Mutations in a minibinder designed against a clostridial MqsR family toxin

The target is a type II toxin-antitoxin system MqsR family toxin from Clostridia: MAQIEEIKKFLNDAKELMKAGTFDFVPRKKNMDSIKEAGLTIKHVKEIIMDLTYKNYYRGPSVDVGSNRQGSIWEFGYDIEGTDFYIKLKIEQRGEKECLVCLSFHIAEYPLIYPYK

The starting design is a 94-residue minibinder: LPASEAFARSRAYRRFVRIFRRIVRELFGLDLTEAQGRVLLPRFMSPERAYEIYNEAGDDDDDDDDDVLSPAERRFDIHMNFTLNKYKKAVEAA

Modelled complex:
């Protein structure tokens, strides 16, 4: 379980990368279906990430065992009118640059526990 | 009693109405006037709920650029898009 200052550092770094235009939303069917069903666009996903604070923290950092196995996984939740969205983020190295990657963005399938809320 | 009534008369709420009108245009093809937007917005989100959104996001409102959303405006945009999209789907299913 990360400390509040570690979560704040990750979120600051993530937001700076996104502001710099280095953001990748993974176009998995579950992600795309979830934003379509919610009436949200990638622009809204970016806005939601900009609105994250340590109070939205659920879990991480965790080892990424996914496709490229780079970076650490950070998990958050975000409520929109009573619907809780699960958000999985990492910062990965892309050549000489870092990139914020949104690996998951969908309605939470299980209740999320927010250690610092 | 209700700070939400004072909020409904505020410049911040006028910006929420503008965002609502834009979403309605995008989803339904309707160009609402400000007066129409003020009548319709409460049908989808109470002034009390809008005030809660405004307060939770903070009020660091640098509003000298209409193309830049404040934290409160971003949150309202997200919540209103979600709400109006649910309405649109319910209407289309009927």

The site spans target residues 36 to 51, largely helical, and 78 to 85, largely strand. It mixes acidic side chains (E37, E47, D51, E81) with hydrophobic ones (A38, I48, I80, F85). The binder meets it with helix 5 and with R49 of helix 4. All structures and outcomes here are computed predictions, not measurements. Each mutant is made from, and compared with, the current lead, initially the starting design.

H79R replaces a helix 5 histidine that lies against target I80 and E81 and hydrogen bonds to the E81 side chain and backbone. The mutation improves predicted binding. The arginine forms a salt bridge with target E81 and hydrogen bonds to target Y78 and the D79 backbone, while binder R75 settles against target D51. Greater reach and a positive charge probably suit this acidic edge. This mutant becomes the current lead.

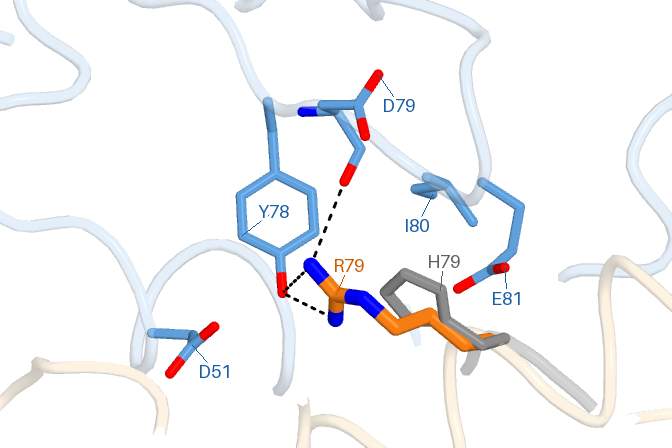
H79R, with the old side chain in gray, the new one in orange, and target D51, Y78, D79, I80 and E81 in blue. Throughout, dashed lines are the polar contacts of just the one model drawn; the text goes by what most predictions agree on, which may be fewer bonds.

R49Q+D77S changes an arginine that forms a salt bridge with target E81 and an aspartate close to the like charge of target E47. The predicted consequence is greatly weakened binding. Binder Q49 hydrogen bonds to target E81, binder S77 grazes target H44, and binder R79 loses its hold on target Y78 and D79. Losing the charge pair may outweigh any relief of repulsion, although the two mutations are not separated here.

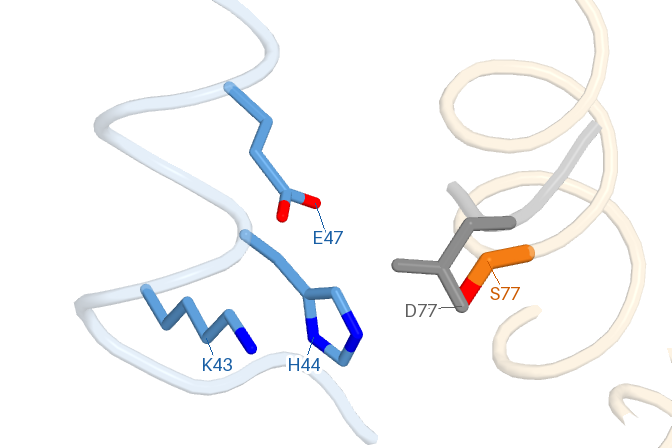
D77S with target K43, H44 and E47.

R79W puts an indole in place of the arginine that links target Y78, D79 and E81. Should it be adopted, the target is expected to be held far more weakly. The tryptophan rests against target I80 and E81 without the salt bridge or hydrogen bonds, suggesting that bulk cannot substitute for these polar interactions.

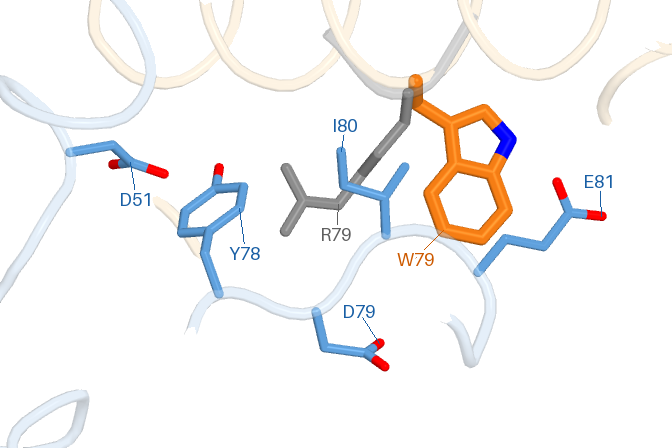
R79W with target D51, Y78, D79, I80 and E81.

R49A truncates the helix 4 arginine that pairs with target E81. Modelled engagement of the target wanes sharply. Alanine makes no lasting contact, and binder R79 again lets go of target Y78 and the D79 backbone. Binder R49 thus appears both to supply charge and to help keep the other arginine in position.

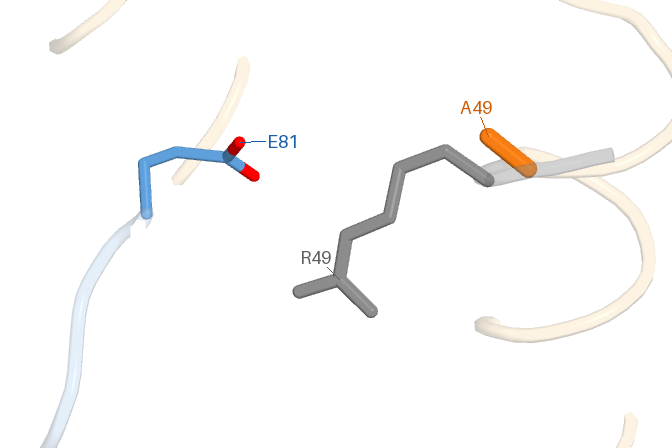
R49A with target E81.

R75I+D77Y exchanges two charged helix 5 residues for uncharged ones. Binder R75 forms a salt bridge with target D51, and binder D77 lies near target E47. The pair greatly weakens predicted binding. The mutant cannot be placed reliably on the target, so its contacts are unknown. Loss of the salt bridge is a plausible cause, but the bulky tyrosine could also contribute.

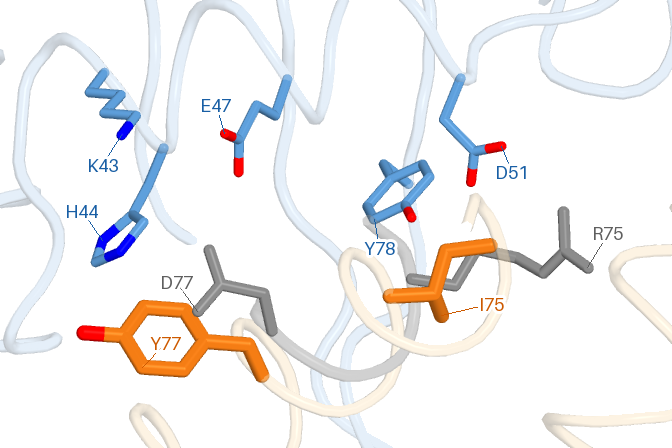
R75I+D77Y with target K43, H44, E47, D51 and Y78.

R79E reverses the charge of the side chain that bonds to target Y78, D79 and E81. The computed consequence is much weaker binding. No dependable bound arrangement emerges, probably because a carboxylate is repelled by target E81 and cannot donate the hydrogen bonds that arginine does.

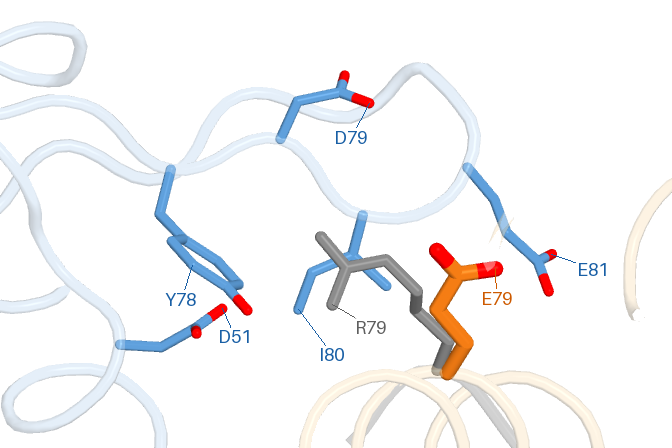
R79E with target D51, Y78, D79, I80 and E81.

A57E adds a negative charge at a helix 4 position that has no persistent contact with the target. Should it be adopted, the target is predicted to be held about as tightly. The glutamate also stays out of contact, which probably explains why it is tolerated. The current lead keeps A57.

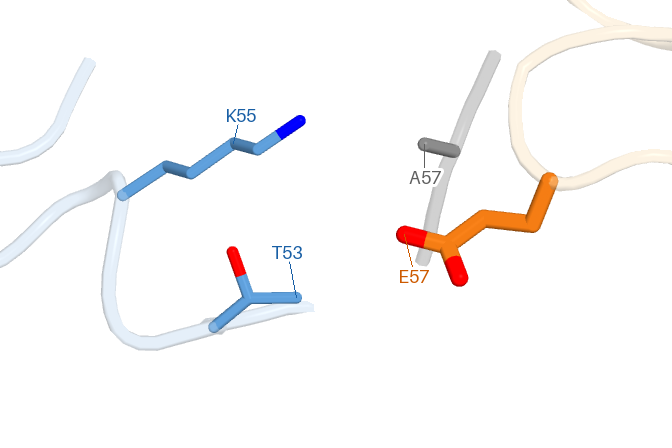
A57E with target T53 and K55.

I23V removes one carbon from a helix 2 residue that does not steadily touch the target. Predicted engagement intensifies. Valine makes no lasting contact either, so the interface does not explain the gain; a subtle change in the packing of the binder's own helices is one possibility. The current lead now carries I23V+H79R.

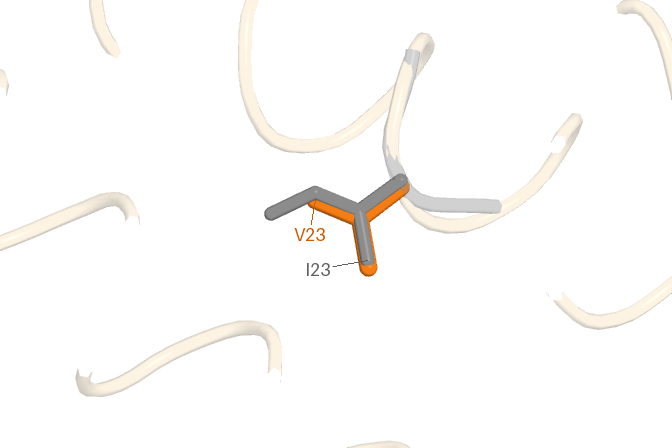
I23V, with no target residue close enough to be drawn.

I78H alters the helix 5 isoleucine that sits against target E47, I48 and I80. The mutation greatly weakens predicted binding. Histidine contacts target H44, I48 and Y78 and hydrogen bonds to that tyrosine, but no longer meets target I80. The new bond probably fails to repay the cost of burying a polar ring in a largely hydrophobic patch.

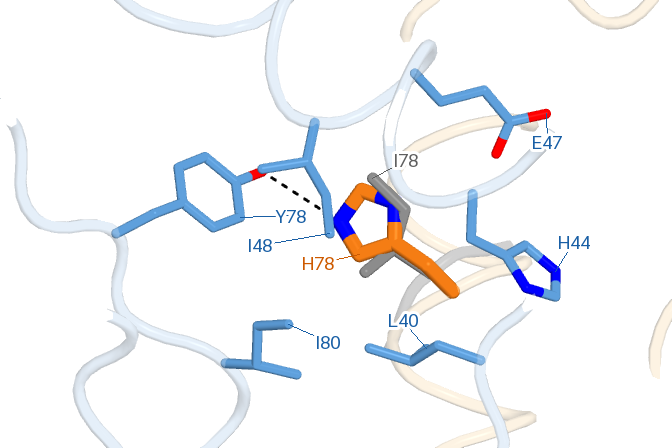
I78H with target L40, H44, E47, I48, Y78 and I80.

M45Y+K89R changes a loop methionine that only brushes target E81 and a helix 5 lysine that holds target E37 through a salt bridge and a backbone hydrogen bond. The predicted consequence is weakened binding. Binder Y45 lies against target E81 and hydrogen bonds to it, whereas binder R89 scarcely meets target E37. The loss there may exceed the gain, or the tyrosine may itself be unfavorable; this mutant cannot distinguish the two.

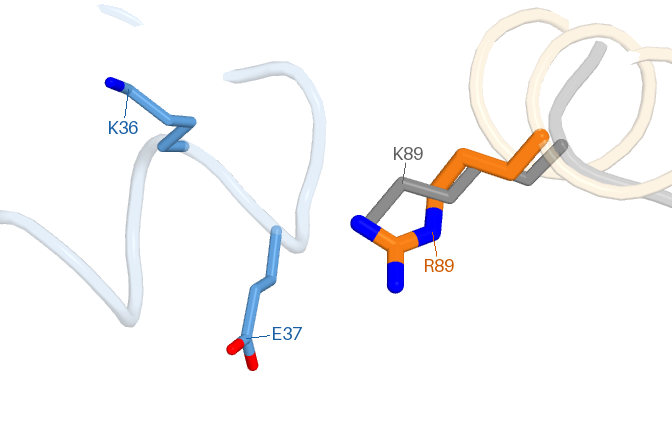
K89R with target K36 and E37.

I78F places an aromatic ring where isoleucine meets target E47, I48 and I80. With this mutation, the target is expected to be held about equally tightly. Phenylalanine contacts target H44, E47, I48 and Y78, and binder R79 gains contact with target I80. The patch seems to have room for a ring, which points to polarity as the trouble with histidine. The current lead is unchanged.

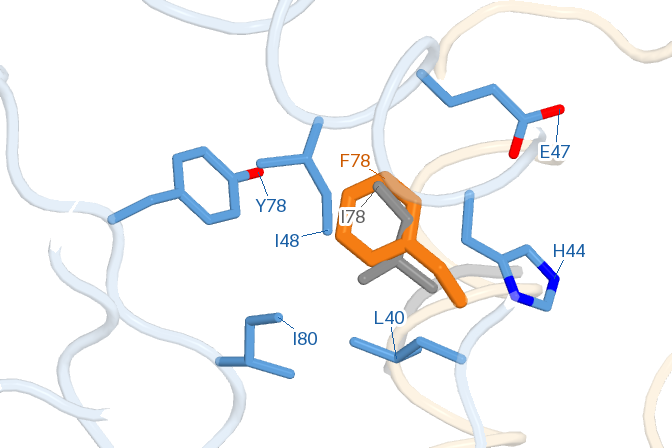
I78F with target L40, H44, E47, I48, Y78 and I80.

I78L moves the branch point of the same side chain, which rests on target E47, I48 and I80. Modelled engagement persists essentially unchanged. Leucine keeps target I48 and I80 and trades E47 for H44. Nearby, binder R75 fits less closely against target D51 and binder R79 loses its bond to the target D79 backbone, but binder D77 is no longer close to the like charge of target E47. These shifts may offset one another, and the current lead keeps isoleucine.

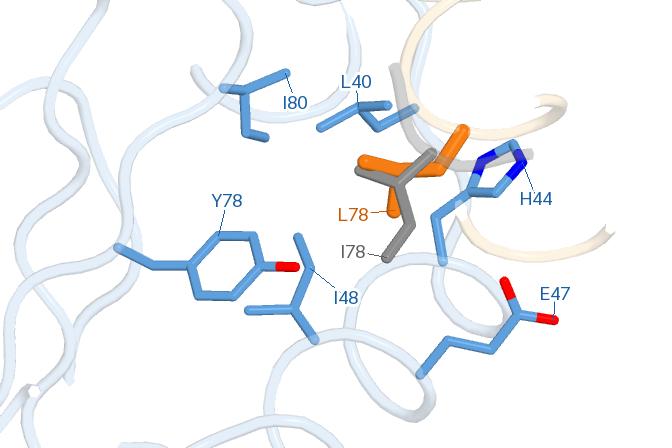
I78L with target L40, H44, E47, I48, Y78 and I80.

R49A, now in a binder that carries V23, again removes the helix 4 salt bridge partner of target E81. It greatly weakens predicted binding. As before, alanine has no stable contact and binder R79 disengages from target Y78 and D79, supporting the inference that the two arginines work together.

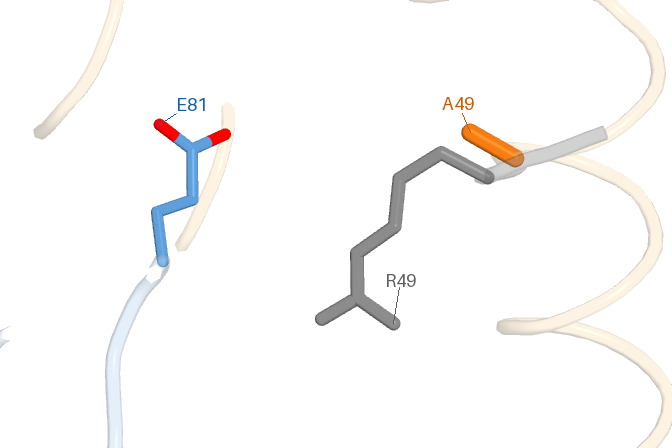
R49A with target E81.

R79V+K89Y replaces the arginine bound to target Y78, D79 and E81 and the lysine bound to target E37. The computed consequence is a large loss of binding. Binder V79 merely rests against target E81, binder Y89 finds no consistent partner, and binder R75 sits less snugly on target D51. The other replacements of R79 make valine the likelier cause, though neither mutation is isolated.

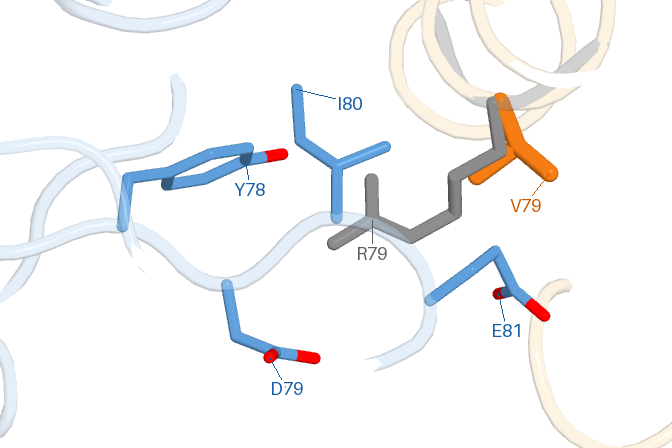
R79V with target Y78, D79, I80 and E81.

R74N+K89Y changes a helix 5 arginine that leans on target E47, together with the lysine paired with target E37. Should both be adopted, the target is predicted to be held about as tightly. Binder N74 stays against target E47 and adds a hydrogen bond, binder D77 is no longer near that glutamate, and binder Y89 again lacks a partner. Either the lysine's contacts matter little or the changes around target E47 compensate for them. Neither mutation is carried forward.

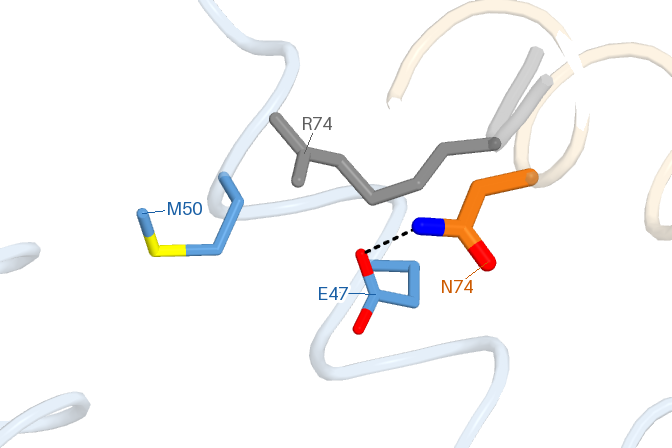
R74N with target E47 and M50.

T83N alters a helix 5 threonine in glancing contact with target E81. Predicted engagement stays about the same. Asparagine is just as peripheral, although binder R49 now lies more closely against target E81. Exchanging small polar residues at this rim appears to matter little, and the current lead keeps threonine.

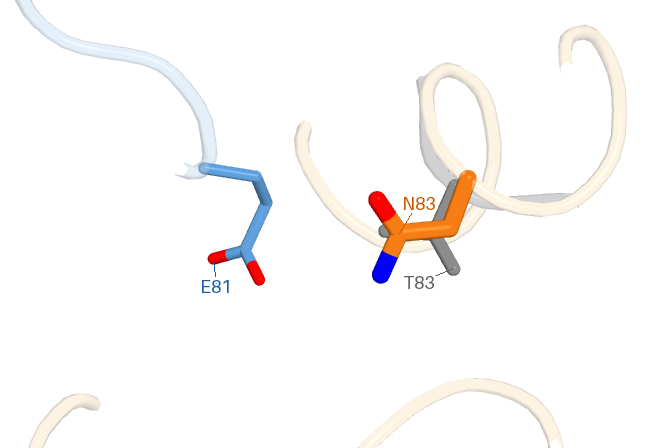
T83N with target E81.

R49N substitutes a short, neutral amide for the helix 4 arginine paired with target E81. The mutation severely weakens predicted binding. Asparagine makes no sustained contact, binder R79 loses target Y78 and D79, and binder R22 comes near the like charge of target K43. Polarity alone seems insufficient without the length and charge of arginine.

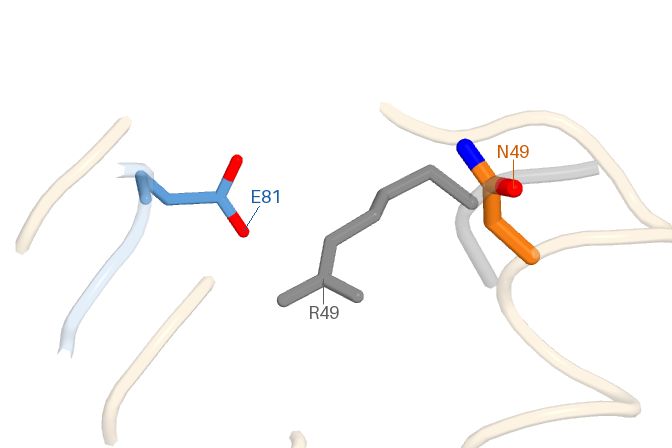
R49N with target E81.

A6R+P47L changes an alanine in helix 1 and a proline in helix 4, neither in regular contact with the target. The predicted consequence is strengthened binding. Neither new residue engages the target, and binder I78 loses contact with target E47, so the contacts offer no clear explanation. An effect on the binder's own fold is possible, but it cannot be assigned to either mutation. Both join the current lead.

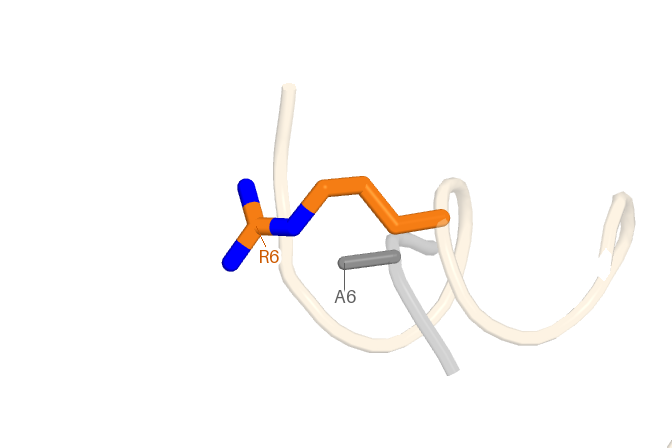
A6R, with no target residue close enough to be drawn.

The best design overall is A6R+I23V+P47L+H79R. It is predicted to bind far better than the starting design, and its interface is modelled with confidence. Its sequence is: LPASERFARSRAYRRFVRIFRRVVRELFGLDLTEAQGRVLLPRFMSLERAYEIYNEAGDDDDDDDDDVLSPAERRFDIRMNFTLNKYKKAVEAA

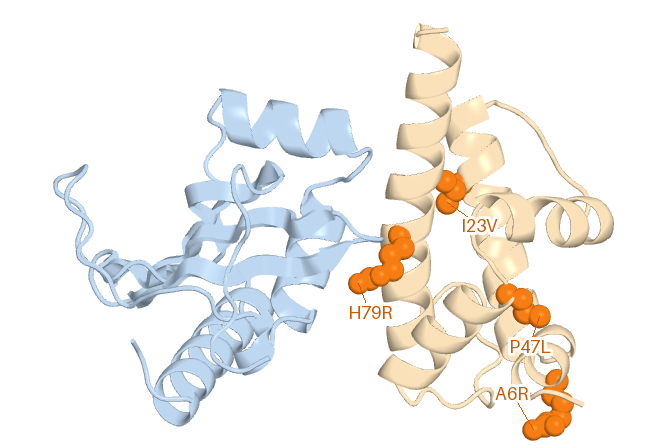
The whole final complex, with the target in pale blue, the binder in pale orange and the side chains that differ from the start as orange spheres.

The predictions favor a binder that meets the target's acidic residues with long, positive side chains and covers the adjacent hydrophobic surface with nonpolar ones. The clearest preference is for arginine at binder positions 49 and 79, both paired with target E81, with the latter also hydrogen bonding to target Y78 and the D79 backbone. Binder position 78 favors a hydrophobic residue against target I48, with isoleucine, leucine and phenylalanine about equivalent. Binder R75 opposite target D51 is probably worth keeping, although it is changed only in a double mutant.

Binder F82 covers target A38, I80, T83 and F85, binder N81 meets target H44, and binder N85 bonds to the target E37 backbone, but their preferences are untested. Binder positions 57 and 83 tolerate the replacements tried, as do 74 and 89 in R74N+K89Y, and residues outside the interface can improve predicted binding for reasons the contacts do not reveal. The predictions disfavor a neutral residue at binder position 49, a neutral or acidic one at 79, and a polar ring at 78.